Scientist: How does a nanobody grip a site where greasy helix and strand side chains lie beside a glycine-rich loop, which offers mostly backbone and a few polar groups? The target is an EthD domain-containing protein.

Target sequence: MSRPLGLPSLTGRGGTHGPPATLDHHAGNDTQQAHDAFLRIATNRRERTMIKVSILYPYREGGRFDVDYYCGTHMPLAAKLFGAALKGWSVDIGINAGPPGSPPPFVAAGHFLFDTADAFYEVFKPASDTLLADIPNYTDGGNGKILISEVKVTV

Starting nanobody: QVQLVESGGGSVQAGGSLRLSCAASGNTDDVSTFGWFRQAPGKEREGVAALNVQFGLTYYADSVKGRFTVSLDNAKNTVYLQMNSLKPEDTALYYCAALLRMGVKNYLDPGEYDYWGQGTQVTVSA

Colleague: It has to combine nonpolar packing with well-placed hydrogen bonds. The structures and binding effects here are all computed predictions, with no experimental measurement behind them. Numbering runs sequentially along each chain, not by an antibody scheme.

Initially, the backbone of CDR1's D29 hydrogen-bonds to target N143 and K145. In CDR2, Q54 bonds to the backbone of target G144, while F55 and L57 lean on target F124. CDR3's M102 nestles among target I55, Y57, I135 and G144. Each variant is compared with the best design so far, the reference.

Scientist: What about R101F with V104A in CDR3? R101 only grazes the target's D140 to G142, and V104 its L132 and A133.

Colleague: The pair is predicted to bind more tightly and becomes the reference. F101 lies against target I135, P136, T139, D140 and G141, while A104 stays in light contact and M102 loses target Y57. The ring probably covers that surface better than a charged arginine, though the substitutions aren't tested separately.

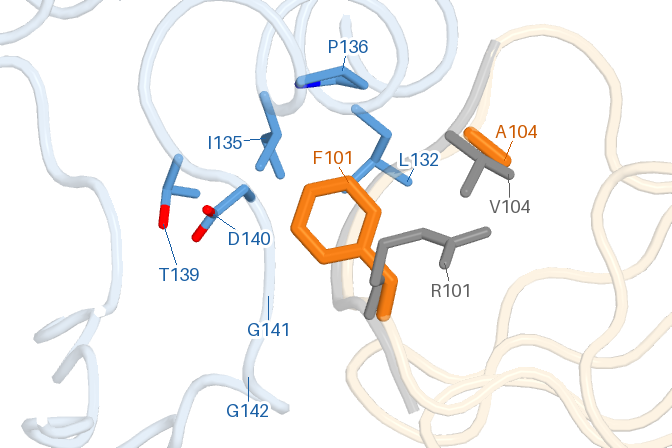
R101F and V104A near target L132, I135, P136 and T139 to G142, with old side chains gray, new ones orange and target residues blue. Here and below, any dashes link polar atoms that lie close in one sampled model; the text follows the consensus of the predictions, so the two can differ.

Scientist: Nearby, G103 brushes target L132 and I135. How does G103I fare?

Colleague: It is a large predicted loss, with no reliable binding pose. There may be no room for a branched side chain, or the loop may need glycine's backbone freedom.

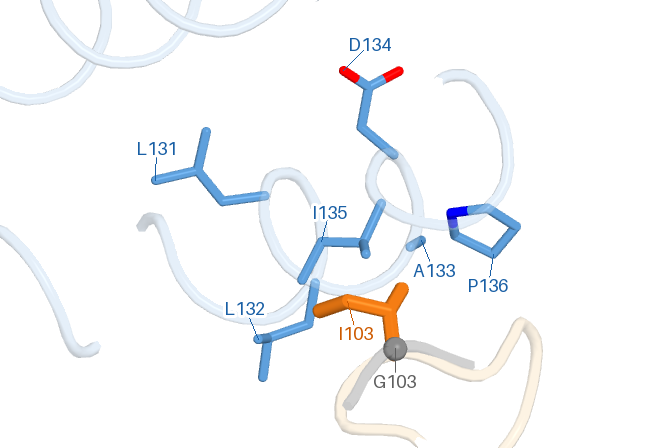
G103I overlaid on the reference pose, beside target L131 to P136.

Scientist: And D30I, M102Y and G103A together? D30, in CDR1, skims target N143. M102 rests on target I55, I135 and G144 and bonds backbone to backbone with G142, while G103 brushes L132 and I135.

Colleague: They underperform badly in silico, and no trustworthy pose emerges. Added bulk at 102 and 103 could crowd CDR3, but D30I might also contribute.

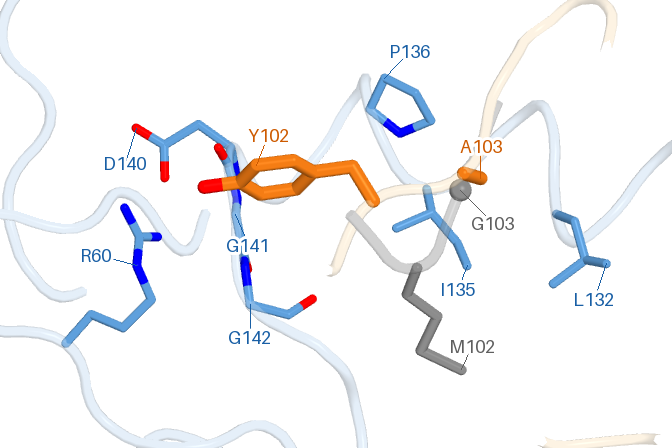
M102Y and G103A overlaid on the reference pose, near target R60, L132, I135, P136 and D140 to G142.

Scientist: What of D30S with L57P? D30 has that faint contact with target N143, and L57 now sits lightly against target F124, S128 and L132.

Colleague: This is predicted to diminish binding sharply, leaving the pose uncertain. Proline restricts the backbone and removes its amide hydrogen, which could distort CDR2, although the effect can't be separated from D30S.

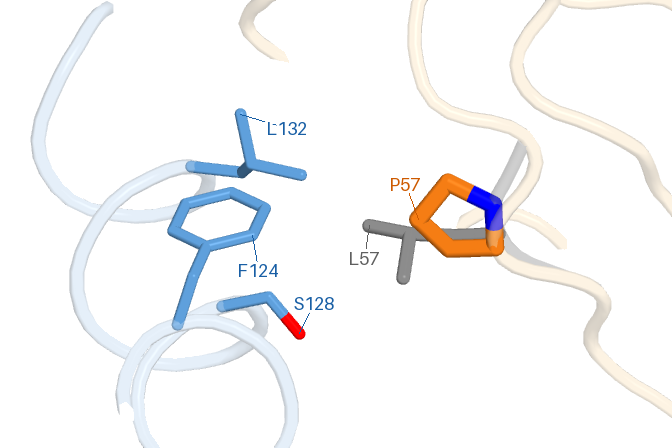
L57P overlaid on the reference pose, facing target F124, S128 and L132.

Scientist: Q54N shortens a CDR2 side chain by one carbon. The glutamine hydrogen-bonds to target N143 and the G144 backbone, and lies against I146.

Colleague: That is a predicted gain, and it joins the reference. N54 keeps target N143 and I146 but gives up G144, while the nanobody's L100 gains a backbone-to-backbone bond with N143. The shorter amide may let the target loop settle better against CDR3.

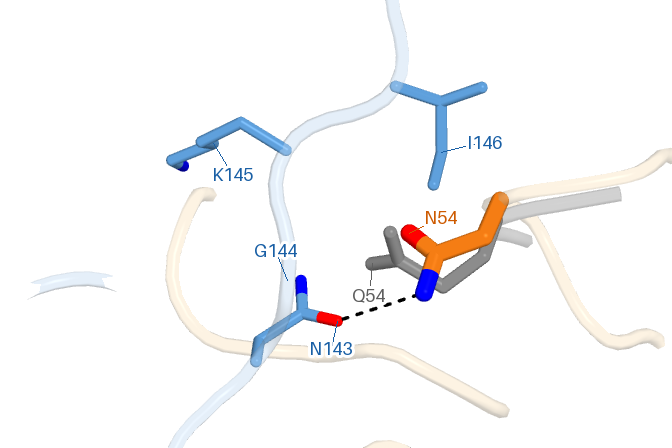
Q54N beside target N143, G144, K145 and I146.

Scientist: How about V31N with M102W? V31's backbone, in CDR1, bonds to target N143, and M102 still meets target I55, I135 and G144 and bonds to G142.

Colleague: The combination is predicted to be very harmful, and the model finds no dependable pose. Tryptophan may be too large at 102, or V31N may unsettle CDR1.

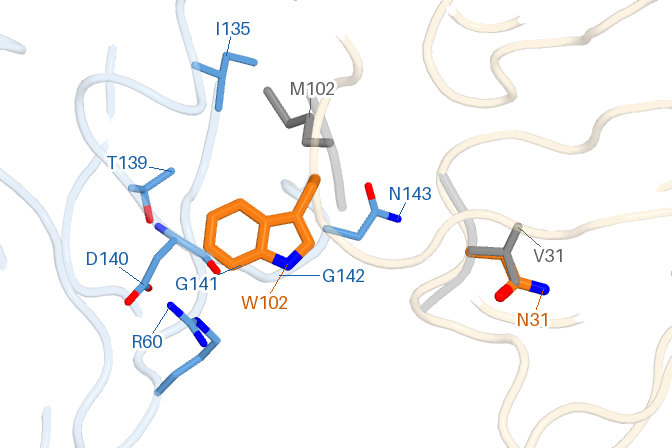
M102W and V31N overlaid on the reference pose, near target R60, I135 and T139 to N143.

Scientist: Suppose N54Q and F101R restore the original residues, alongside M102F. N54 holds target N143 and I146, F101 covers I135, P136 and T139 to G141, and M102 has the same partners as before.

Colleague: The variant is predicted to bind more weakly. F102 keeps methionine's contacts and adds target Y57, and Q54 regains G144. However, R101 merely grazes target G141 and G142, and V31 and L100 lose their backbone bonds to N143. The reversions could explain the loss, so this says little about phenylalanine itself.

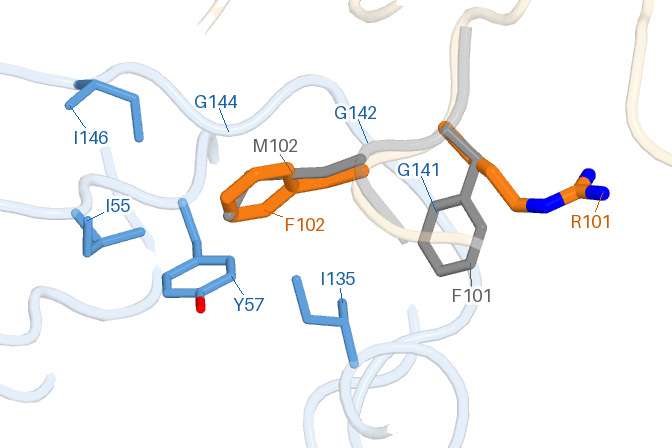
M102F and F101R among target I55, Y57, I135, G141, G142, G144 and I146.

Scientist: What happens with D29E and M102E? D29's backbone bonds to target N143 and K145, and M102 occupies the largely nonpolar hollow at target I55, I135 and G144.

Colleague: A large predicted loss follows. E29 hardly reaches target N143, and E102 retains only I135, with a new backbone bond to N143. D30 also bonds to N143, but V31 and N54 let go of it. Burying a carboxylate among nonpolar groups is probably costly, though D29E may share the blame.

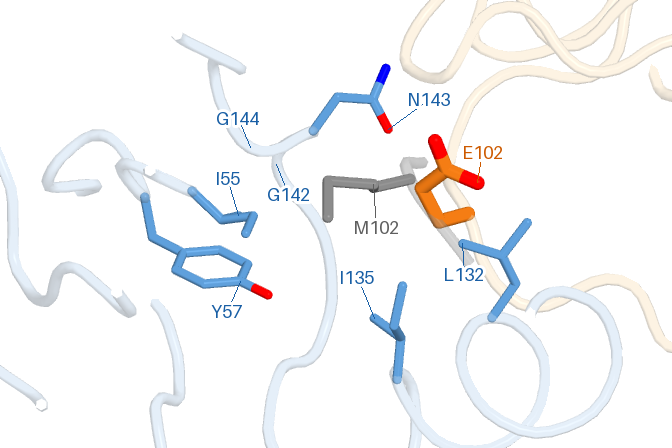
M102E near target I55, Y57, L132, I135 and G142 to G144.

Scientist: Take V53A, F55W and E112I. The nanobody's F55 sits against target I55, F120, F124 and I146. Its V53 in CDR2 and E112 in CDR3 have no lasting contact with the target.

Colleague: This set outperforms the reference in silico and replaces it. W55 keeps phenylalanine's partners and also reaches target L132, while A53 and I112 still make no steady contact. M102 trades target I55 for N143, K105 settles on A133, and L57 loosens from F124 and S128. The larger indole plausibly fills the hydrophobic pocket better, but indirect help from the other substitutions can't be excluded.

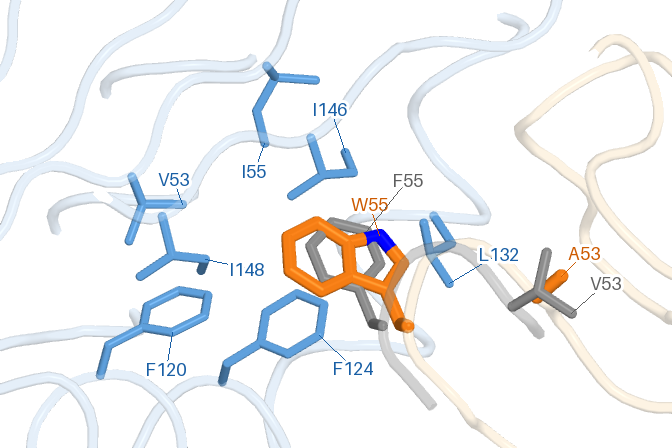
F55W and V53A in the nanobody, with target V53, I55, F120, F124, L132, I146 and I148.

Scientist: L57 now just skirts target F124, K125, S128 and L132. What does L57F do?

Colleague: It is predicted to bind far more weakly. F57 does press against target F124, K125 and S128, but D29 loses its bond to K145, and S32 and M102 lose their packing on N143. Seating the ring on the helix may pull the nanobody away from the target loop.

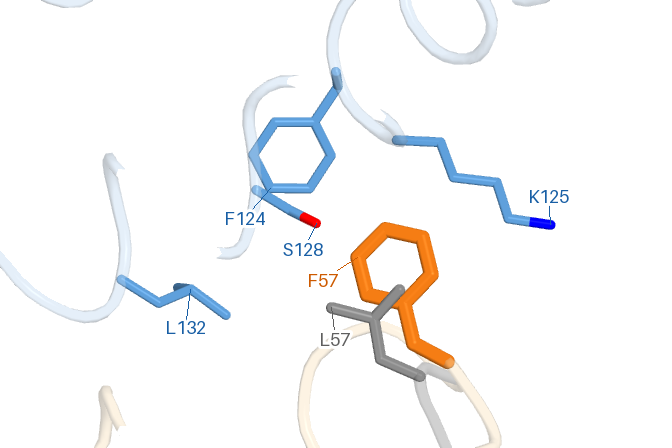
L57F facing target F124, K125, S128 and L132.

Scientist: And F101R, M102W and A104S in CDR3? F101 spans target I135 to G141. M102 meets Y57, I135, N143 and G144 and bonds to G142, while A104 bonds backbone to backbone with L132.

Colleague: Together they are predicted to diminish binding greatly. R101 only grazes target G141, and S104 loses the L132 bond. W102 contacts target I55, Y57, I135 and G144 but drops N143 and the G142 bond, and W55 loses L132. With so much disturbed, no single cause stands out.

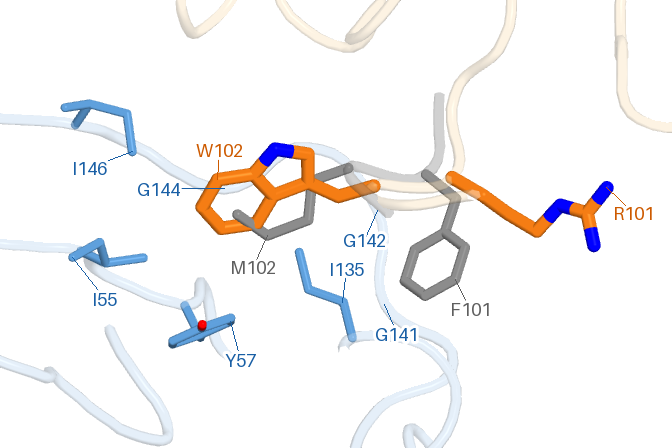
M102W and F101R among target I55, Y57, I135, G141, G142, G144 and I146.

Scientist: What about M102F alone, replacing the methionine that touches target Y57, I135, N143 and G144 and bonds to G142?

Colleague: It underperforms by a wide margin in silico. F102 keeps those neighbors and N54 gains a bond to target G144, but the G142 backbone bond disappears and W55 again loses L132. A rigid ring may compete with W55 for space where flexible methionine can adapt.

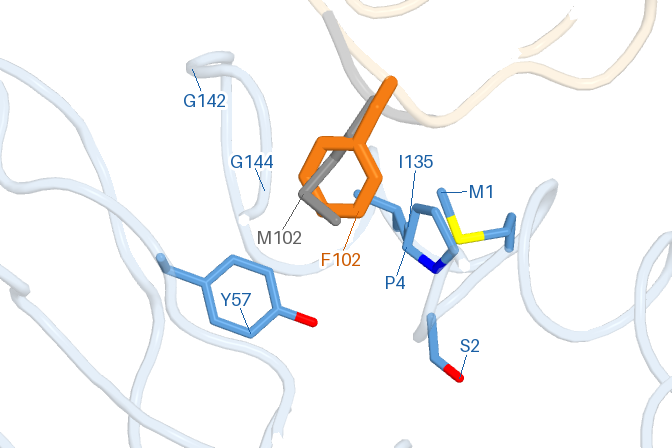
M102F with target M1, S2, P4, Y57, I135, G142 and G144.

Scientist: Consider W55F, F101V and Y107P. W55 fills the pocket around target F120 and F124, F101 covers I135 to G141, and CDR3's Y107 lightly touches L132.

Colleague: The predicted loss is severe, with no credible pose. Smaller side chains could weaken both packing sites while proline strains CDR3, but their shares are unknown.

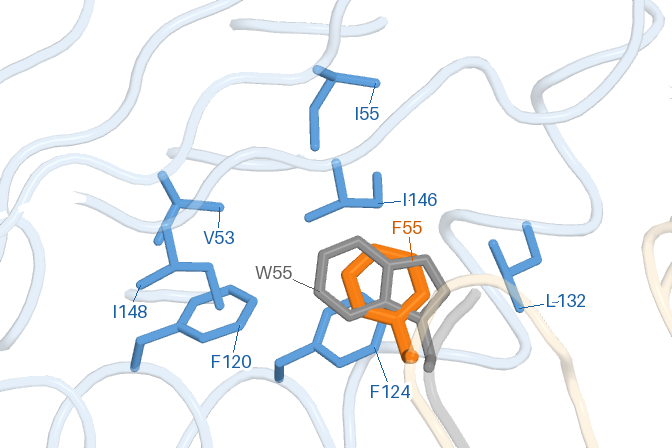
W55F in the nanobody, with target V53, I55, F120, F124, L132, I146 and I148.

Scientist: In CDR1, S32 rests against target N143. How does S32E compare?

Colleague: It is predicted to be very harmful. E32 keeps the contact and adds a hydrogen bond to N143, but the pose shifts, and D29, V31 and N54 all lose their bonds to that residue. The longer, charged side chain seems to displace a network worth more than its own bond.

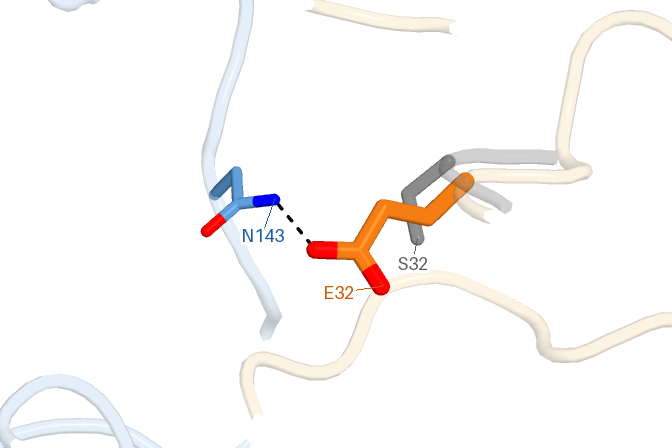
S32E beside target N143.

Scientist: N54 hydrogen-bonds to that same target asparagine. What of N54H?

Colleague: That variant is predicted to bind much more weakly. H54 touches target N143 without bonding to it, and the nanobody shifts. D29 loses target K145, while V31 and S32 lose their hold on N143. The imidazole probably can't reproduce the small amide's geometry.

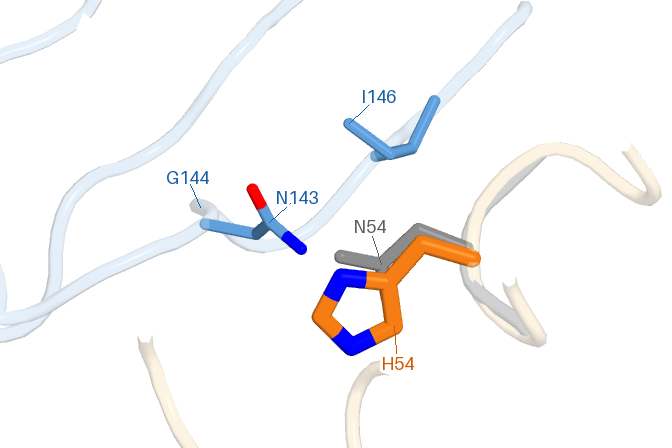
N54H near target N143, G144 and I146.

Scientist: And L100T in CDR3, where leucine bonds backbone to backbone with target N143?

Colleague: It is predicted to be harmless but no improvement, so the reference keeps leucine. T100 preserves the bond, although D29 loses target K145. A contact made through the backbone presumably depends little on this side chain.

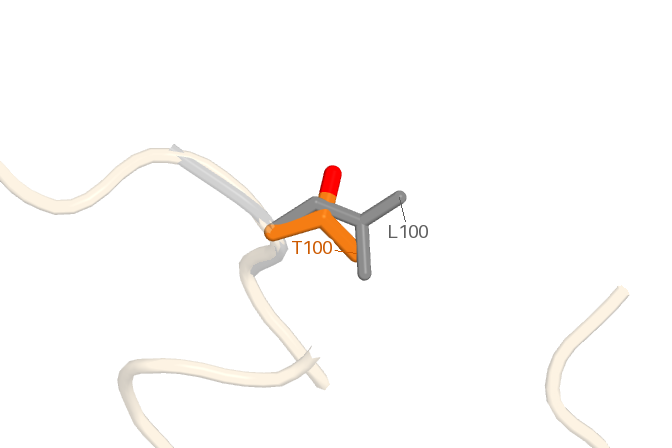
L100T, with no target residue close enough to be drawn.

Scientist: What does F101I do, given that the ring covers target I135, P136, T139, D140 and G141?

Colleague: Predicted binding is about the same, and F101 stays. I101 covers the same residues. M102 regains target I55 but loses its G142 bond, and D29 loses K145. This suggests that nonpolar coverage matters more here than aromaticity.

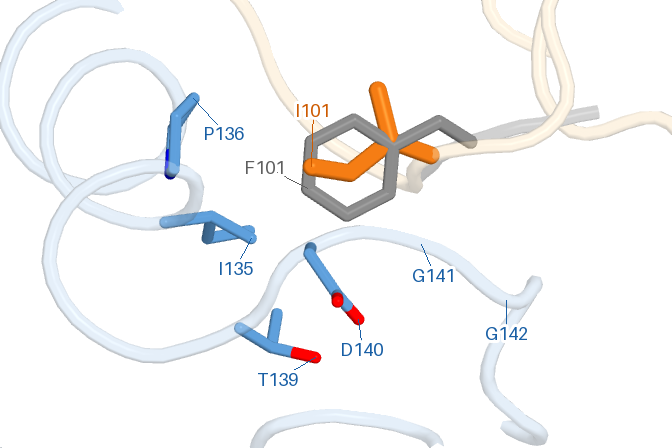
F101I against target I135, P136 and T139 to G142.

Scientist: How about D30N with L57S? D30 skims target N143, and L57 skirts target F124, K125, S128 and L132.

Colleague: The pair underperforms heavily in silico, with no convincing pose. Such light contacts don't explain it. Either residue might help shape its own loop, but neither substitution is tested alone.

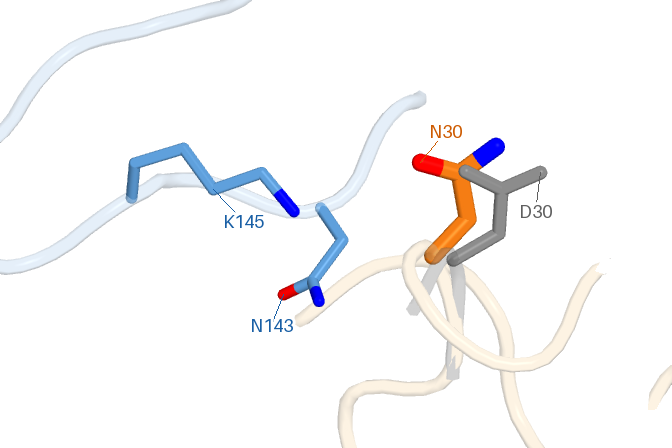
D30N overlaid on the reference pose, near target N143 and K145.

Scientist: Which design comes out best overall?

Colleague: The one carrying V53A, Q54N, F55W, R101F, V104A and E112I. It is predicted to bind far more tightly than the start, and its modelled interface is confident.

Final nanobody: QVQLVESGGGSVQAGGSLRLSCAASGNTDDVSTFGWFRQAPGKEREGVAALNANWGLTYYADSVKGRFTVSLDNAKNTVYLQMNSLKPEDTALYYCAALLFMGAKNYLDPGIYDYWGQGTQVTVSA

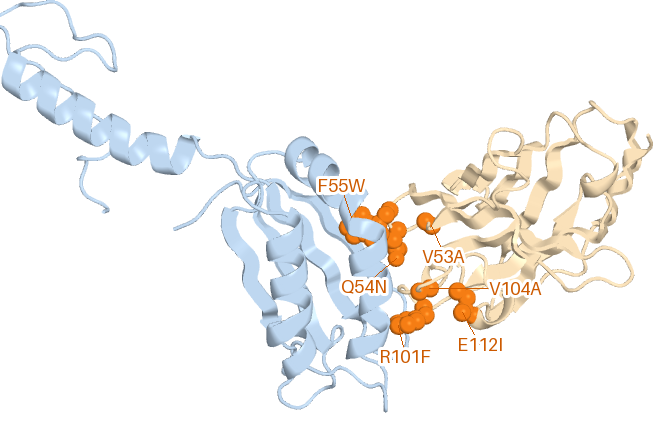
The final complex, with the target pale blue, the nanobody pale orange and side chains that differ from the start as orange spheres.

Scientist: So what does this target want from a binder?

Colleague: The predictions favor fitted nonpolar packing beside a precise hydrogen-bond network. For packing, they favor tryptophan at 55 against target I55, F120, F124, L132 and I146, phenylalanine or isoleucine at 101 over I135 to G141, and flexible methionine at 102 by Y57 and I135.

The network centers on target N143, held by the backbones of D29, V31 and L100, a small serine at 32 and a short amide at 54. Along the target helix, the nanobody's Y59 bonds to D129, A104 bonds to the L132 backbone, and K105 rests on A133.

The predictions argue for keeping glycine at 103 and leucine at 57, and against rings or a negative charge at 102, glutamate at 32 and histidine at 54. Variants that change D30 also fare poorly, though always alongside other substitutions. Above all, they disfavor adding a local contact at the cost of the surrounding grip on target N143.